Interviewer: The site on the toxin CcdB mixes greasy side chains with arginines and aspartates, so a binder has to cover nonpolar surface while accommodating charges. Our binder is an antibody Fv, with its heavy chain (HC) and light chain (LC) each numbered sequentially.

The target sequence: MSQFDVYANTDPITKTRIPYVVALQSDLLDAIENHVVAPLRVKDDKSIVPVVRLNPVLLVNGKQYLLRVQDIATVPRRLLKKPVANLSPQRDEILAALDLLFTGL

The starting antibody: VH: EVQLVESGGGLVQPGGSLKLSCAASGFTFSNYQMNWVRQAPGKGLEWVARIIRMSDYTDTYYADSVKDRFTISRDDSKNTAYLQMNNLKTEDTAVYYCARDRILFPDSSLYWGQGTLVTVSS VL: QTVVTQEPSLTVSPGGTVTLTCGSSTGALTDDNYANWVQQKPGQAPRGLIGSTNDRDSGTPARFSGSLLGGKAALTLSGVQPEDEAEYYCLLIYEYYDVFGGGTKLTVL

In silico complex, binder last:
Amino acid sequence: MSQFDVYANTDPITKTRIPYVVALQSDLLDAIENHVVAPLRVKDDKSIVPVVRLNPVLLVNGKQYLLRVQDIATVPRRLLKKPVANLSPQRDEILAALDLLFTGL
Amino acid sequence: EVQLVESGGGLVQPGGSLKLSCAASGFTFSNYQMNWVRQAPGKGLEWVARIIRMSDYTDTYYADSVKDRFTISRDDSKNTAYLQMNNLKTEDTAVYYCARDRILFPDSSLYWGQGTLVTVSS
Amino acid sequence: QTVVTQEPSLTVSPGGTVTLTCGSSTGALTDDNYANWVQQKPGQAPRGLIGSTNDRDSGTPARFSGSLLGGKAALTLSGVQPEDEAEYYCLLIYEYYDVFGGGTKLTVL
């Protein structure tokens, strides 16, 4: 498991709207049992209003998703199995969203 | 400590209405989906309804046996889920439980309340 | 109309091993399906045991385990104790609905 690895959401209830999560846990903290993740929300035009900088559009295997850092959660690492992508090329956008969420800067 | 406390059950005639409440405490209510599950006397468990709320949407789902008669809702400011039951039938007689489940990567069993009895009898 | 099927009753001796199964009319269960196991003793509210097919709740004794077995969800009790006598429900979670099985009455003799 590496920071910014993307995992498919296995929850049958939420996976249609939230098909993926991105691991936010630092590689230095990989041994900790619970890992911090954020949802990757389908980008639809119905009722979703992204907050500028807080919900950046990220690409997962060529498709666009909204990062929902305000829905950050912890998941036991045993449930985070085969990563499908890694978003390290887009780390600056992810970190800017986290900075806004936690510090307001 | 997590608690779910159902209330609002009672005796009602066929065609009548009741509204059940599920008061929650000990957890961040807005991060959980809520379910109603019923058990007729001497029978098994039957799922009734589910409400899921994320920060950007709310979805509701119903068993076919109650669709168009029952409405699940929630008031996150009161940490309470509700089940409005209309046009009640004798086959709706049951103990009604609320139960919560984690959203995203559900890895735990449901947490259940104690139940409230609804009796539909003429 | 999805139907979830469980054995109506099973009997096991104390200290024995028993496996309860849970099948779906929608077809063989896979890693994409989520099965929960719920215990109910007479006169009590249901109690969750296993979530996400094989995730034991922290309060669930280690003798309970969940798995997929031949396209069905399975609950295995190893070293069964008299207090395990109860009704066990399988719950299958789908995107738009959930379905309980009919329950398995486990008798410990």

What are your answers based on?

Designer: The structures are models, and every binding outcome is computed from them rather than measured. Each mutant is compared with the parent sequence, the best design so far. Residues without HC or LC belong to the target.

Interviewer: LC D32, in CDR-L1, grazes K15. Does LC D32N reduce the antibody's hold?

Designer: No, the predicted hold is about the same. The asparagine makes no lasting contact, so this charge probably matters little. The parent sequence stays.

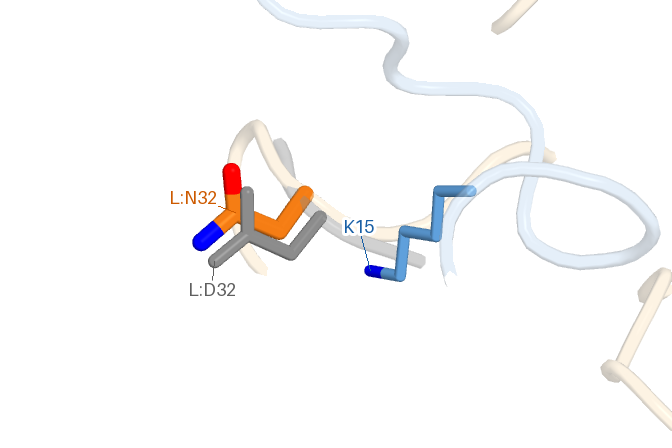
LC D32N near K15, with the old side chain gray, the new one orange and target residues blue. Dashes in these pictures mark polar contacts in a single prediction; a bond that most other predictions lack is treated as absent in the text.

Interviewer: HC Y57, in CDR-H2, rests against R17. Is binding enhanced by HC Y57G?

Designer: No, predicted binding is diminished. The model cannot place this mutant reliably, so I can only infer that glycine gives up the R17 contact or loosens the loop.

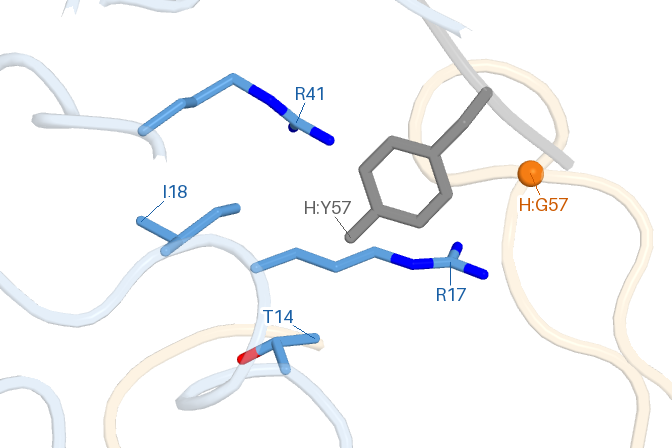
HC Y57G with T14, R17, I18 and R41.

Interviewer: HC D56 forms salt bridges with R41 and R68. HC L104, in CDR-H3, touches I18, and its backbone hydrogen-bonds to D11. Does HC D56R/L104F make a weaker binder?

Designer: Yes, it is predicted to be weaker, with no trustworthy structure. An arginine facing two arginines probably meets repulsion, though the bulkier phenylalanine may share the blame.

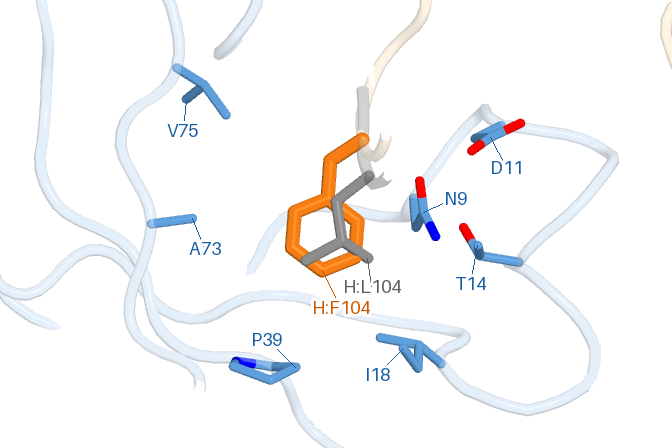
HC L104F with N9, D11, I18 and V75.

Interviewer: HC I103 brushes D11 and T14, while LC I93, in CDR-L3, lies against P12 and I13. Is complex formation favoured or disfavoured by HC I103V/LC I93L?

Designer: Neither, by prediction, so the parent sequence stays. Valine keeps both light contacts, leucine keeps only P12, and LC Y34 loses its hydrogen bond to the T10 backbone. These similar hydrophobic side chains seem tolerated.

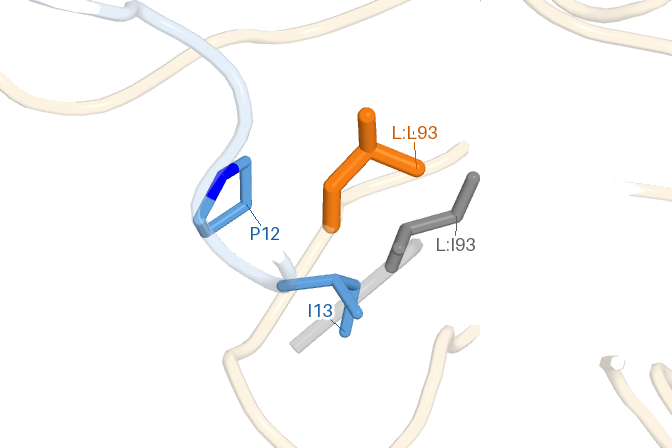
LC I93L with P12 and I13.

Interviewer: HC D101 and HC S109, in CDR-H3, have no consistent target contact. What does HC D101R/S109E do to engagement?

Designer: Stronger engagement is predicted, and this becomes the parent sequence. The arginine only skims I13 and the glutamate finds no partner, so the contacts don't explain the gain.

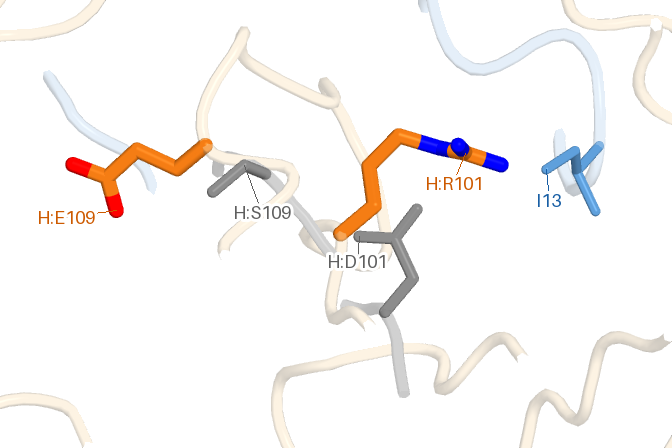
HC D101R/S109E with I13.

Interviewer: HC D56 pairs with R41 and R68, close to the like-charged D71, and HC R101 skims I13. Comment on whether HC D56E/R101I favours binding.

Designer: It disfavours modelled binding. Glutamate keeps the R68 bridge and packing against I48 but loses R41, and isoleucine makes no stable contact. The longer acid may fit poorly, but either swap could be responsible.

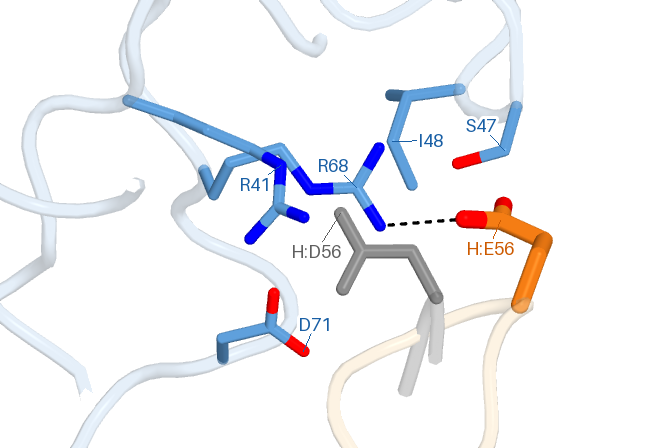
HC D56E with R41, I48, R68 and D71.

Interviewer: HC D107, in CDR-H3, now forms a salt bridge with R78, and HC R101 still skims I13. Does HC R101Y/D107W reduce the hold?

Designer: Yes, the expected hold is reduced. Tyrosine has no regular partner, and tryptophan trades the bridge for contact with P76 and L79. Its bulk may be awkward there, although losing the arginine could also matter.

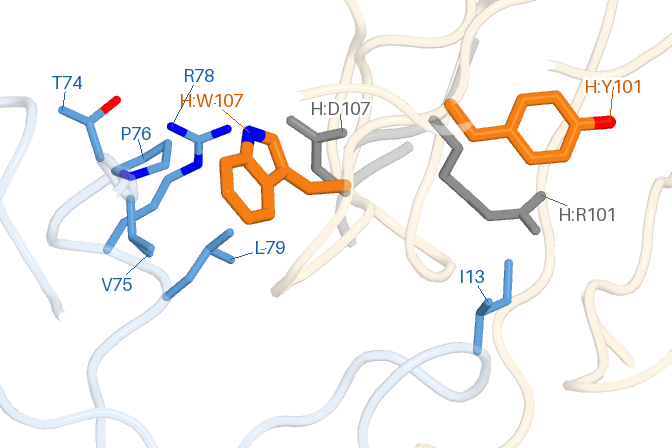
HC R101Y/D107W with I13, P76, R78 and L79.

Interviewer: HC Y57 leans on R17 and R41, and HC P106 on D11. Is binding enhanced by HC Y57S/P106A?

Designer: No, predicted binding is essentially unaltered, and neither swap is kept. Serine hydrogen-bonds to R17, and the alanine backbone to T10. Those bonds may offset the lost packing.

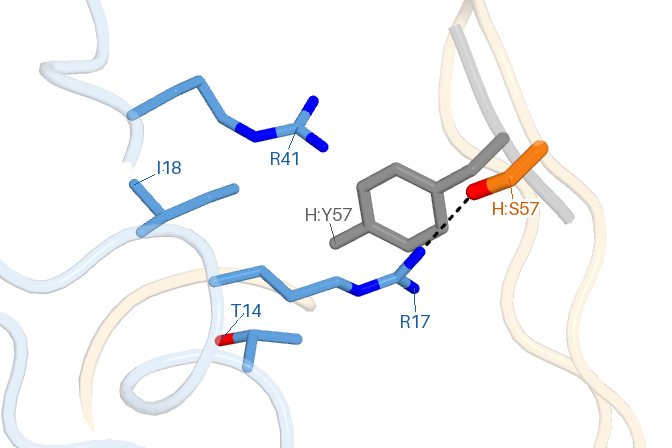
HC Y57S with T14, R17, I18 and R41.

Interviewer: HC D107 still pairs with R78. Does HC D107G make a weaker binder?

Designer: No, a stronger one by prediction, and it becomes the parent sequence. Glycine merely grazes L79. Since the gain comes despite a lost salt bridge, I suspect the loop benefits from more room or backbone freedom.

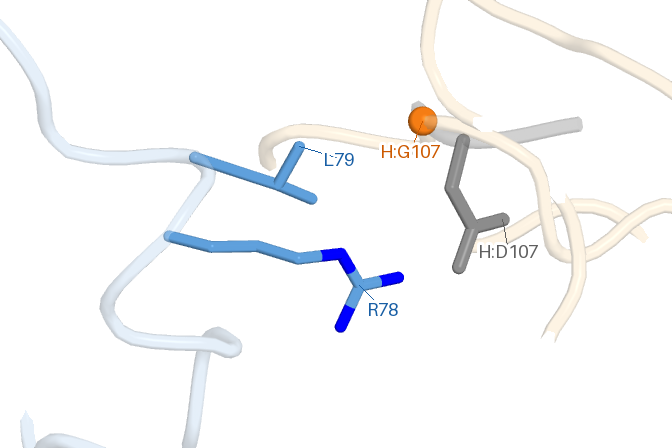
HC D107G with R78 and L79.

Interviewer: HC R101 now forms a salt bridge with D11, while LC D32 brushes T10 and P12. Is complex formation favoured or disfavoured by HC R101Y/LC D32S?

Designer: Disfavoured, in the model. Neither new side chain keeps a steady contact. Losing the D11 bridge is a plausible cause, though this pair doesn't isolate it.

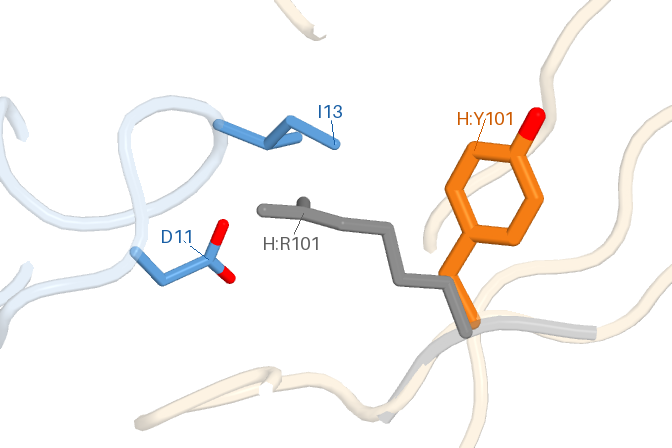
HC R101Y with D11 and I13.

Interviewer: LC D55, in CDR-L2, bridges to R78 and touches L79. Predict the consequence of LC D55K for engagement.

Designer: Much weaker engagement is expected. Both contacts go, and the lysine sits near K81. Reversing the charge probably turns attraction into repulsion.

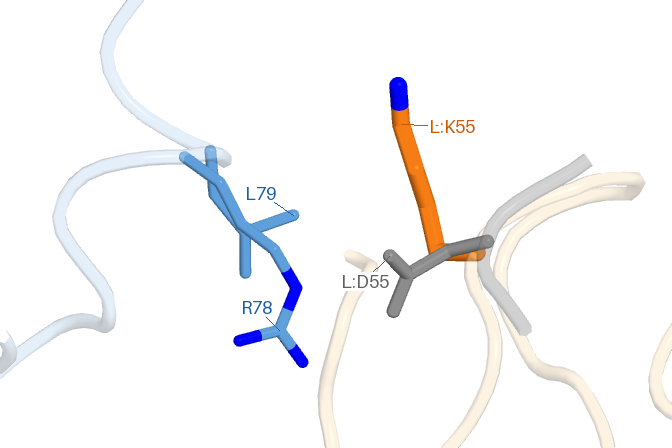
LC D55K with R78 and L79.

Interviewer: In CDR-H2, HC M54 lies against D71, and HC Y57 against R17 and R41. Does HC M54Y/Y57S favour or disfavour binding?

Designer: It favours predicted binding and becomes the parent sequence. The new tyrosine rests on R17 and I18, and serine hydrogen-bonds to R17, although HC D56 loses its R68 bridge. A ring and a hydroxyl may suit both the nonpolar stem and polar tip of R17, but neither swap earns sole credit.

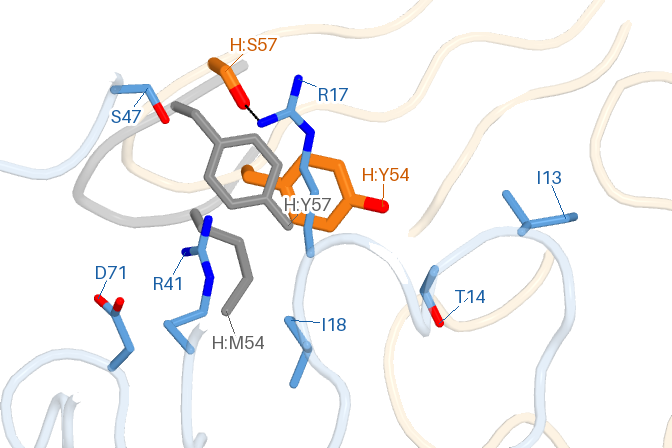
HC M54Y/Y57S with R17, I18, R41 and D71.

Interviewer: HC G107 only just reaches L79. Does HC G107W loosen the hold?

Designer: Yes, the computed hold is greatly reduced. Tryptophan covers P76 and L79, but the HC R101 bridge to D11 disappears, as do hydrogen bonds from HC S57 to R17 and LC Y34 to T10. The large ring probably shifts the whole interface.

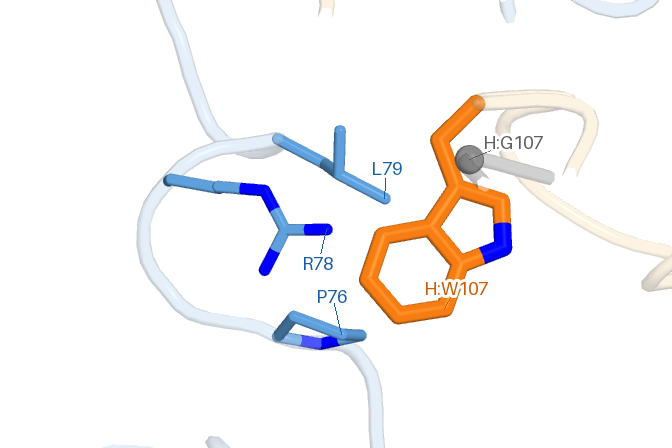
HC G107W with P76, R78 and L79.

Interviewer: HC R50, in CDR-H2, sits against I13, and HC P106 lightly touches D11 and L79. Is binding enhanced by HC R50W/P106K?

Designer: No, predicted binding is sharply diminished. Tryptophan still meets I13 and lysine brushes T10 and D11, but the same hydrogen bonds to R17 and T10 vanish. Added bulk or the loss of proline's stiffness might displace the loops.

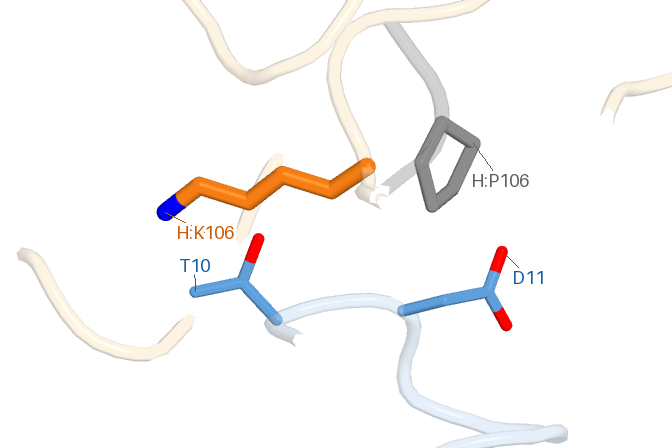
HC P106K with T10 and D11, the old binder laid onto the new pose.

Interviewer: HC F105, in CDR-H3, nestles among V21, V75 and L80, while LC D55 pairs with R78 and touches L79. Does HC F105Y/LC D55E make a weaker binder?

Designer: Yes, far weaker by prediction. Tyrosine leaves V21, reaches Y7, A8 and N9, and hydrogen-bonds to the L79 backbone. Glutamate pairs with K81 instead of R78. The hydroxyl may sit badly in a greasy patch, or the longer acid may pick a poorer partner.

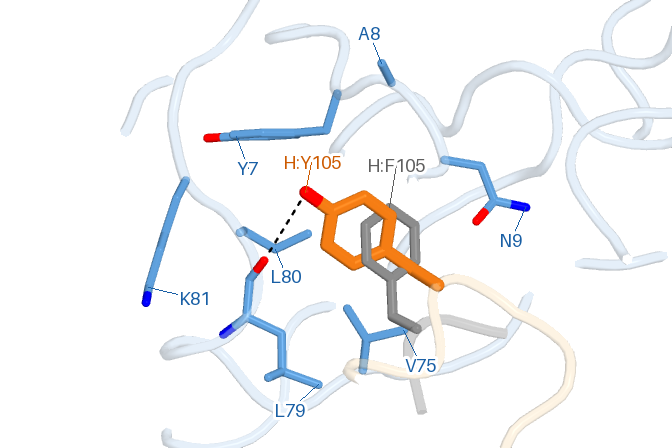
HC F105Y with Y7, N9, V75, L79 and L80.

Interviewer: Which design ranks highest overall?

Designer: The one carrying HC M54Y/Y57S/D101R/D107G/S109E, with the LC unchanged. It is predicted to bind far better than the start, and its interface is modelled with confidence.

Its sequence: VH: EVQLVESGGGLVQPGGSLKLSCAASGFTFSNYQMNWVRQAPGKGLEWVARIIRYSDSTDTYYADSVKDRFTISRDDSKNTAYLQMNNLKTEDTAVYYCARRRILFPGSELYWGQGTLVTVSS VL: QTVVTQEPSLTVSPGGTVTLTCGSSTGALTDDNYANWVQQKPGQAPRGLIGSTNDRDSGTPARFSGSLLGGKAALTLSGVQPEDEAEYYCLLIYEYYDVFGGGTKLTVL

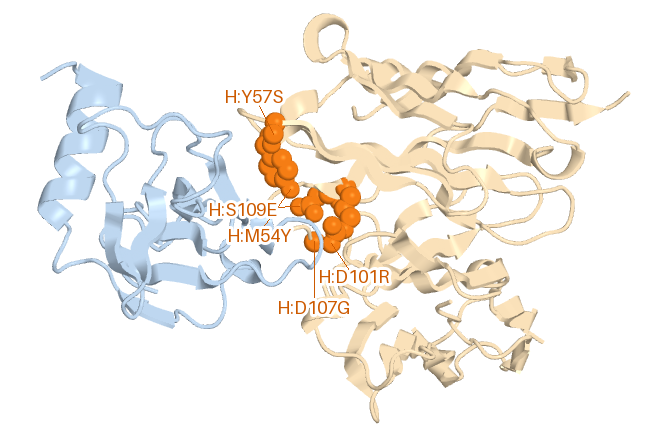
The final complex, with the target pale blue, the binder pale orange and side chains that differ from the start as orange spheres.

Interviewer: What does this target want from a binder?

Designer: The predictions favour matched charges around a nonpolar centre. HC L104 and HC F105 cover I18, V21, V75 and L80, while HC R50, HC I52 and LC I93 meet I13. Aspartates at LC 55, HC 56 and HC 59 pair with R78, R41 and R17 respectively, and an arginine at HC 101 pairs with D11.

They also favour an aromatic ring at HC 54 together with a small hydrogen-bonding residue at HC 57, and glycine at HC 107. They argue against positive charge facing the target's basic patches, glycine at HC 57 and tryptophan at HC 107. Judge any new contact by what it displaces elsewhere.